Fitting a minibinder to a barstar domain-containing protein

The site on this barstar domain-containing protein poses a mixed chemical problem. Aromatic and aliphatic side chains, which favor burial, lie among charged groups that are costly to pull out of water. A 73-residue minibinder has to accommodate both. Every structure and binding outcome here is computed, and none comes from an assay.

Target sequence: MSAHRFDLDLTQPAQSGVYFVGTADLDRLAKAARRDELQVCRTDLGGCADKHELLQRLAVSLTLPASFGHNWDALADCLRDMGWLPAWGYVLLFERGDDLRNAAPEDFTTLLGVLDDAATFGADHDKPWFAFLALPDEAFDGS

Starting binder: MPERVERRVRVRFADGREVEGVLVREDGRIYVEVEGRRYPVSKLNILIKSDRVLVRIRDEDGRLIRASYERDD

Co-folded model of the target and the binder:
């Protein structure tokens, strides 16, 4: 298409990372990720108020093993080795990311760090690893 | 082999002034070049939408710099 586009390529491990996206774009990203046969996991953060609720939702959406310890270190370990969901690459989609950010900003910051560490690890091991968090424009721009 | 991607952006400074700049991705780094300066950009400074890309960063004094471009089809 255009040689001048500044686009993400979900098949490129070097582009792995944590990104903010518009709310309307999550379904499009899920479709693109599935077309490339990446493992897609969706987590809805609507009404999510703190770490404990977040980790419970992640345990479900990522089908975390029964041994999951429900803490940040356990989550970080799981995201670096997702052996129960074997795939050549991963795309995690978070709906309504601004709800957690508004309710528990420190937990939100920690979540972004854990996701970024997982994406960095994935890139270092030649695995595409993406997390996309949906925000409305006003939550991004501070309008 | 490292890939360099450039995109012209509209840059709005905190005082409301708007100028043209360039959003660059090169060697795993992202930055905005504007008025002869480079401003580092984290992936979390970027909001990707179907019709445009928004960038929100801060200068050395902590002042907000907004950049944007409209996406082609």
């Amino acid at each position: 298409m255009s040689a001048h586009r500044f686009d993400l390529d979900l098949t490129q491990p070097a582009q792995s990372g944590v990104y903010f996206v518009g709310t309307a774009d999550l379904d499009r990203l899920a479709k693109a990720a599935r077309r490339d046969e990446l493992q897609v996991c969706r987590t809805d953060l609507g009404g999510c108020a703190d770490k404990h609720e977040l980790l419970q939702r992640l345990a479900v959406s990522l089908t975390l093993p029964a041994s999951f310890g429900h803490n940040w270190d356990a989550l970080a370990d799981c995201l670096r080795d997702m052996g129960w969901l074997p795939a050549w690459g991963y795309v995690l989609l978070f709906e309504r990311g601004d709800d957690l950010r508004n309710a528990a900003p420190e937990d939100f910051t920690t979540l972004l760090g854990v996701l970024d560490d997982a994406a960095t690890f994935g890139a270092d091991h030649d695995k595409p690893w993406f997390a996309f968090l949906a925000l409305p424009d006003e939550a991004f721009d501070g309008s | 082999m490292p890939e360099r991607v450039e995109r012209r952006v509209r840059v709005r400074f905190a005082d409301g002034r708007e100028v043209e700049g360039v959003l660059v991705r090169e060697d795993g780094r992202i930055y905005v070049e504007v008025e002869g300066r480079r401003y580092p950009v984290s992936k979390l400074n970027i909001l990707i939408k179907s019709d445009r890309v928004l960038v929100r960063i801060r200068d050395e004094d902590g002042r907000l710099i907004r950049a944007s471009y409209e996406r082609d089809d």

All substitutions are in the binder. Each mutant is built on the running best, initially the starting binder, and compared with it.

1. Problem: The binder's Lys43 hydrogen-bonds to the target's Ser16 backbone and rests on Tyr19. Binder Ile46 grazes target Phe20 and Phe140, and binder Asp73 grazes Met1 and Arg5. Would dropping a mutant with K43E, I46N and D73T mean missing a better binder? Solution: No, predicted binding declines, and no reliable pose emerges. Reversing a charge or putting an amide near aromatic rings could each be responsible.

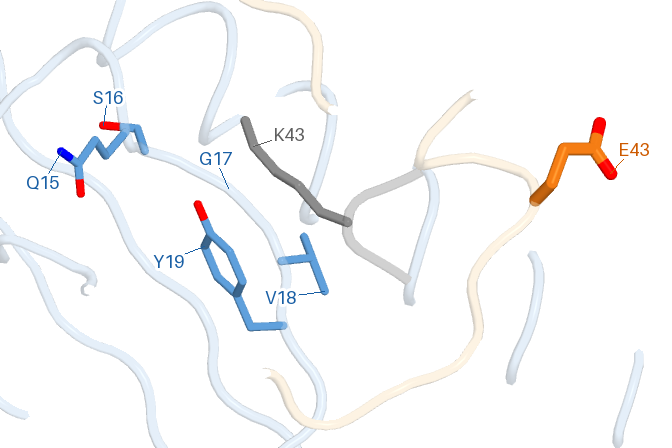
K43E, overlaid on the earlier pose near target Ser16 and Tyr19, with the old side chain gray, the new one orange and target residues blue. Here and below, any dashes link polar atoms that lie close in one sampled model; the text follows the consensus of the predictions, so the two can differ.

2. Problem: Binder strand residue Leu47 packs against target Phe20, Val21 and Phe140, while loop residue Ser50 bonds through its backbone to target Asp25. Do L47F and S50H help or hurt? Solution: They hurt in the model, leaving the placement uncertain. A rigid ring may fit this hydrophobic patch poorly, though the histidine could also matter.

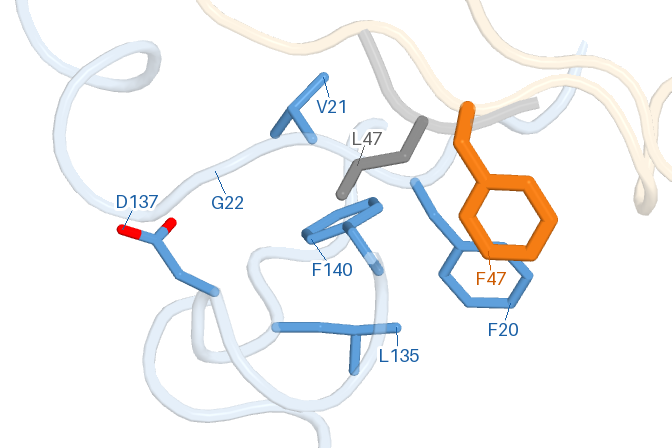
L47F beside target Phe20, Val21 and Phe140.

3. Problem: From a binder loop, Leu44 touches target Val18, Phe20 and Leu112, adjoining Leu47's patch. Do L44S and L47M weaken or strengthen binding? Solution: They weaken predicted binding, and the complex is poorly defined. Small, polar serine probably leaves greasy surface uncovered, but methionine's share is unknown.

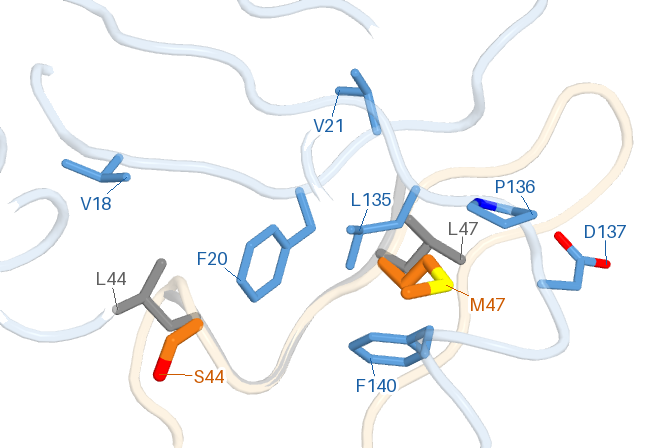
L44S and L47M, overlaid on the earlier pose near target Val18, Phe20 and Phe140.

4. Problem: On the binder's strands, Arg25 lies against target Phe6, and Lys49 forms a salt bridge with target Asp137. May I ask whether R25L with K49L is bad news? Solution: Yes, computed binding falls, with no convincing pose. Leucine cannot pair with aspartate, which plausibly contributes.

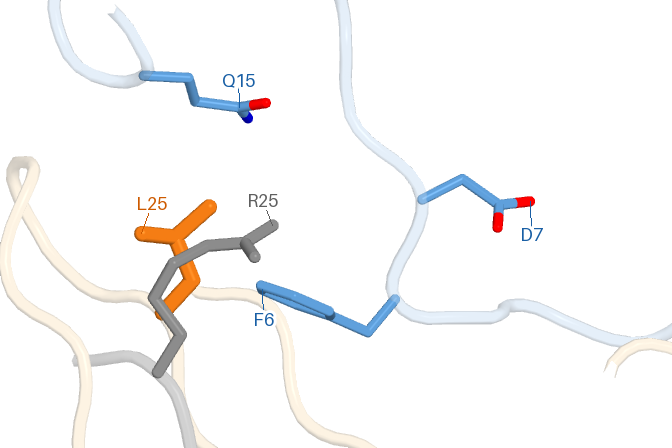
R25L near target Phe6, Asp7 and Gln15.

5. Problem: Binder Lys43 meets target Ser16 and Tyr19, and Leu47 covers the patch around target Phe20. Do K43R and L47Y cost us anything? Solution: Yes, predicted binding is lost to a degree, and the docking is unresolved. K43R keeps the charge, so suspicion leans toward tyrosine's bulk and hydroxyl.

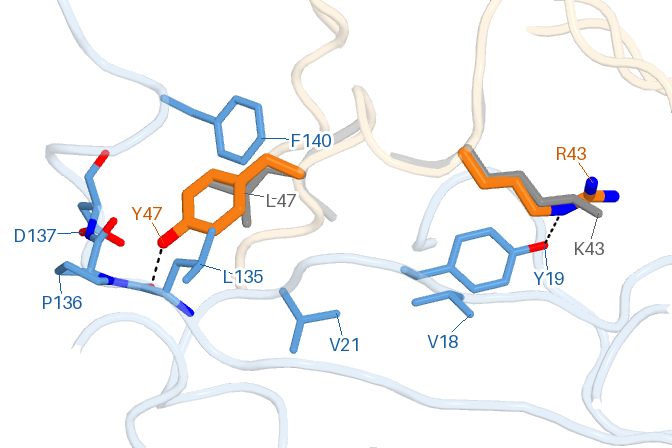
K43R and L47Y with target Tyr19, Val21 and Phe140.

6. Problem: Arg7, on the binder's first strand, only brushes target Phe6. Would dropping R7Q mean missing a better binder? Solution: No, it is predicted to bind about the same. Glutamine settles against target Arg5 and Phe6, suggesting that this charge matters little here. The running best stays.

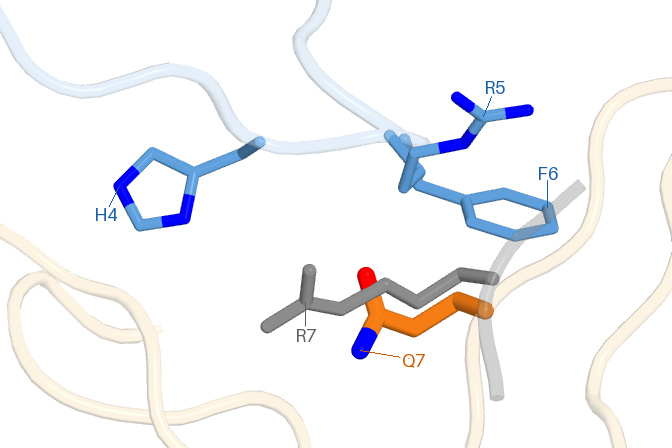
R7Q beside target Arg5 and Phe6.

7. Problem: Binder Leu44 sits on target Val18, Phe20 and Leu112, and Ile46 lightly touches Phe20 and Phe140. Do L44M and I46L help or hurt? Solution: They help predicted binding greatly, and both enter the running best. Each keeps the same partners, while binder Arg56 loses its hydrogen bond to the target's Phe140 backbone, so the contacts do not explain the gain. Either hydrophobic side chain may simply fit better.

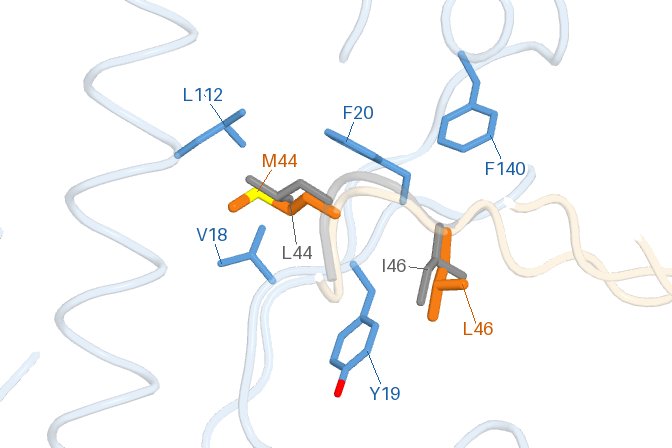
L44M and I46L with target Val18, Phe20, Leu112 and Phe140.

8. Problem: Binder Leu47 now touches target Phe20, Val21, Asp137 and Phe140, whereas loop residue Asp72 has no lasting partner. Do L47A and D72Q weaken or strengthen binding? Solution: They weaken it sharply in the model. Alanine reaches only Phe140, and binder Met44 leaves target Phe20. Gln72 makes no steady contact either, so lost packing at 47 is the likelier cause.

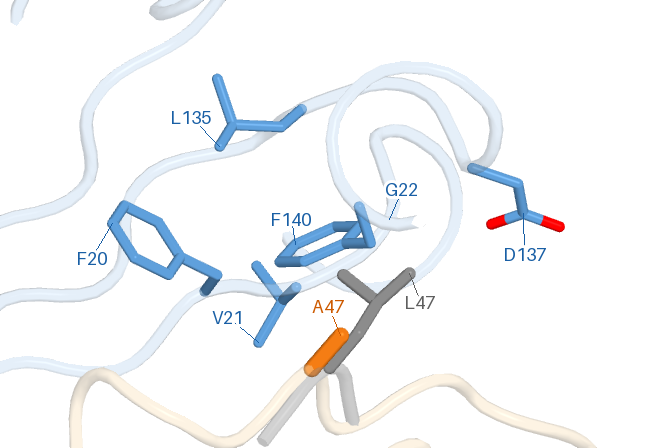
L47A facing target Phe20, Val21, Asp137 and Phe140.

9. Problem: Binder strand residue Leu46 just skims target Phe20 and Phe140. Is L46R bad news? Solution: Yes, predicted binding plunges, and no trustworthy pose remains. Even a lightly touching position can matter, perhaps because a charge is hard to accommodate at this hydrophobic edge.

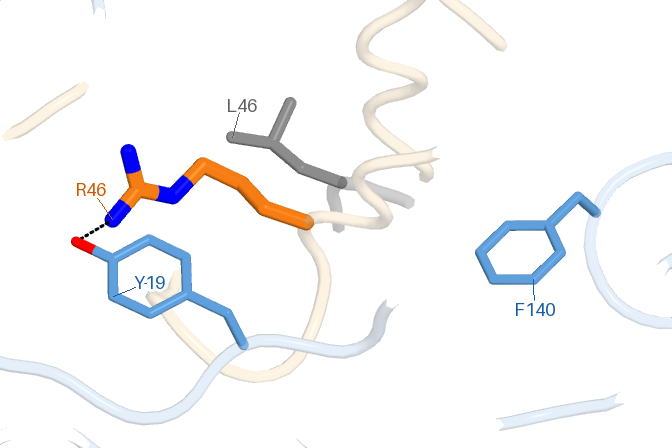
L46R near target Tyr19 and Phe140.

10. Problem: Arg71, in the binder's tail, forms a salt bridge with target Asp7. Does R71Y cost us anything? Solution: No, it gains predicted binding and joins the running best. Tyrosine packs on target Arg5, while binder Arg7 takes over the bridge and Val5 and Arg25 also contact Asp7. A neutral ring probably suits the neighboring arginine better than another positive charge does.

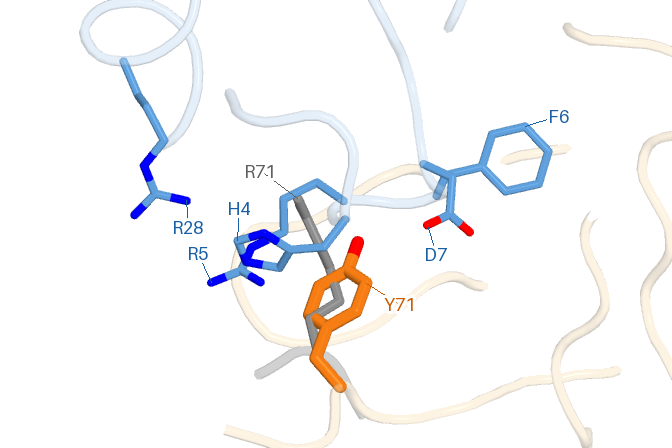
R71Y beside target Arg5, Phe6 and Asp7.

11. Problem: Binder Ile48 packs on target Phe6 and Tyr19 and pairs its backbone with Phe20 and Gly22. Binder Lys49 bridges to target Asp137, and Arg63 has no steady contact. Would dropping I48L, K49R and R63N mean missing a better binder? Solution: No, modelled binding declines. Leu48 adds target Leu8, but Arg49 keeps the bridge without the packing, and binder Leu23 and Arg25 lose contacts with target Phe6. The blame cannot be divided.

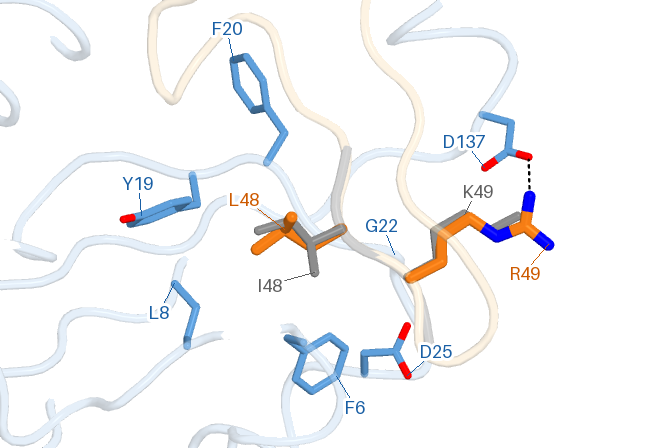
I48L and K49R with target Phe6, Leu8, Tyr19 and Asp137.

12. Problem: Binder Arg25 hydrogen-bonds to the backbone of target Phe6 and Asp7, Lys49 pairs with Asp137, and Ser50's backbone bonds to target Arg5 and Asp25. Do R25K, K49R and S50R help or hurt? Solution: They hurt predicted binding. Arg49 holds its bridge, but Lys25 lets go of Asp7, and Arg50 brings a like charge close to target Arg5. Both could contribute.

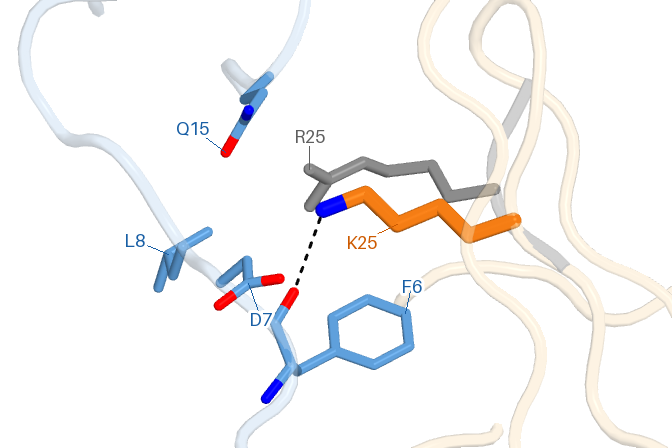
R25K near target Phe6 and Asp7.

13. Problem: Binder strand residue Arg56 engages target Phe140, Asp141 and Ser143 through packing and hydrogen bonds. Binder Arg66 grazes Asp141, and Asp73 now bridges to target Arg5. Do R56F, R66Y and D73T weaken or strengthen binding? Solution: They weaken computed binding severely, leaving no dependable pose. Phenylalanine cannot supply arginine's hydrogen bonds, and threonine cannot form a salt bridge, so several losses may add up.

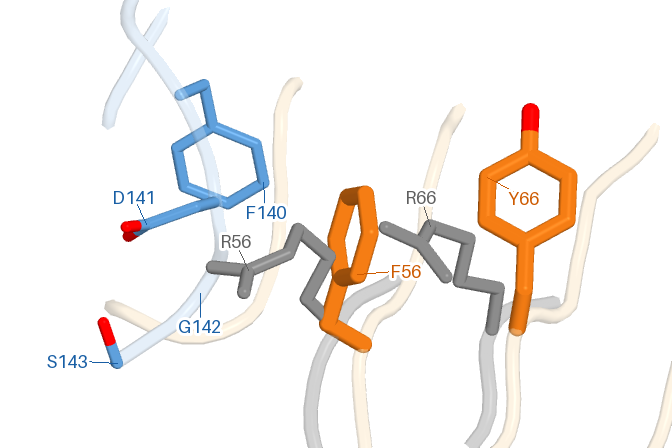
R56F and R66Y near target Phe140, Asp141 and Ser143.

14. Problem: Binder Arg7 now pairs with target Asp7, as Lys49 does with Asp137. Are R7Q and K49R bad news? Solution: Yes, predicted binding slips. Arg49 keeps its contacts, while Gln7 trades the bridge for packing on target Arg5. R7Q was harmless before that bridge existed, so context may matter, although K49R appears only in losing mutants.

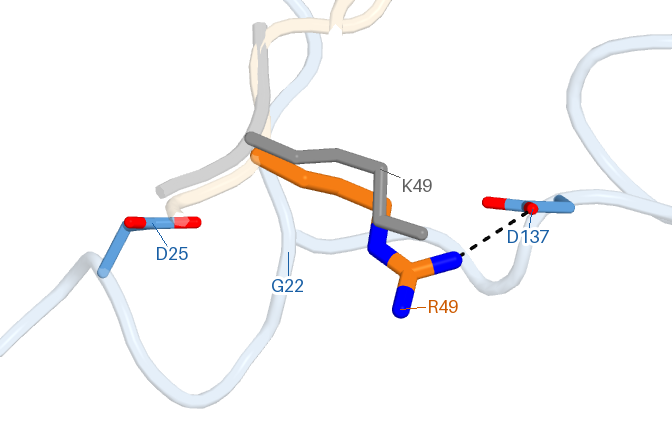
K49R with target Gly22, Asp25 and Asp137.

15. Problem: Binder Leu47 fills the patch between target Phe20 and Phe140. On the next binder strand, Val55 has no steady target contact and Arg58 brushes target Ser143. Do L47W, V55D and R58N cost us anything? Solution: Yes, predicted binding drops steeply, and the model cannot place the binder reliably. Tryptophan may be too large, or aspartate may unsettle the strand.

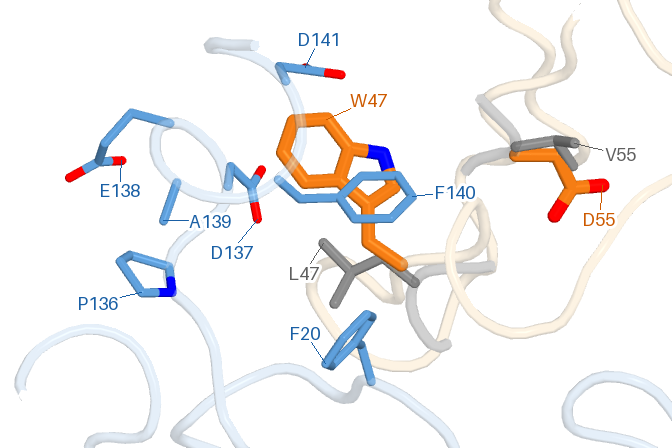
L47W and V55D, overlaid on the earlier pose near target Phe20, Asp137 and Phe140.

16. Problem: Binder loop residues Ser42 and Asp72 lack steady partners, while Ile48 lies on target Phe6 and Tyr19. Would dropping S42R, I48L and D72E mean missing a better binder? Solution: Yes, keep it; it is predicted to bind better and becomes the running best. Arg42 forms a salt bridge with target Asp116. Leu48 gains a backbone bond to target His4 but releases Phe6 and Gly22, and Glu72 stays unengaged. The new bridge is a plausible cause, though never tested alone.

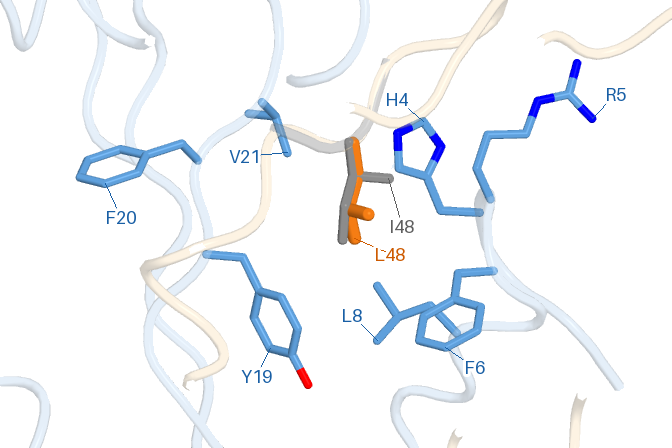
I48L among target His4, Phe6, Tyr19 and Phe20.

This last mutant is the overall best, carrying S42R, L44M, I46L, I48L, R71Y and D72E. Its modelled interface is confident, and its predicted binding far exceeds the start's.

Final binder: MPERVERRVRVRFADGREVEGVLVREDGRIYVEVEGRRYPVRKMNLLLKSDRVLVRIRDEDGRLIRASYEYED

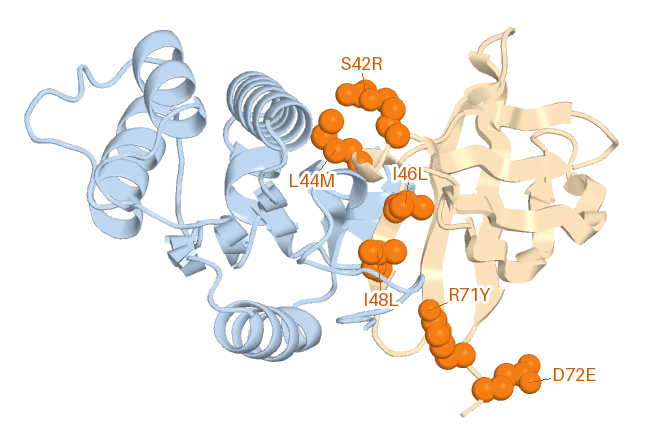
The final complex, with the target pale blue, the binder pale orange and side chains that differ from the start as orange spheres.

What does this target want? The predictions favor a nonpolar center, with binder Met44 on target Val18 and Leu112, Leu46 and Leu48 against Tyr19 and backbone-paired with Phe20, and Leu47 on Phe20, Val21 and Phe140. Around it they favor positive binder side chains: Arg7 for target Asp7, Arg42 for Asp116, Lys49 and Arg52 for Asp137, Lys43 and Arg25 for backbone hydrogen bonds, and Arg56 for the target's tail. Binder Val5, Leu23 and Arg25 cover target Phe6, and Tyr71 suits target Arg5.

The clearest thing to avoid is arginine at binder position 46. Smaller, aromatic or methionine replacements for Leu47, serine at 44, and arginine at 49 or 50 also look unfavorable, though each was tried only alongside other substitutions.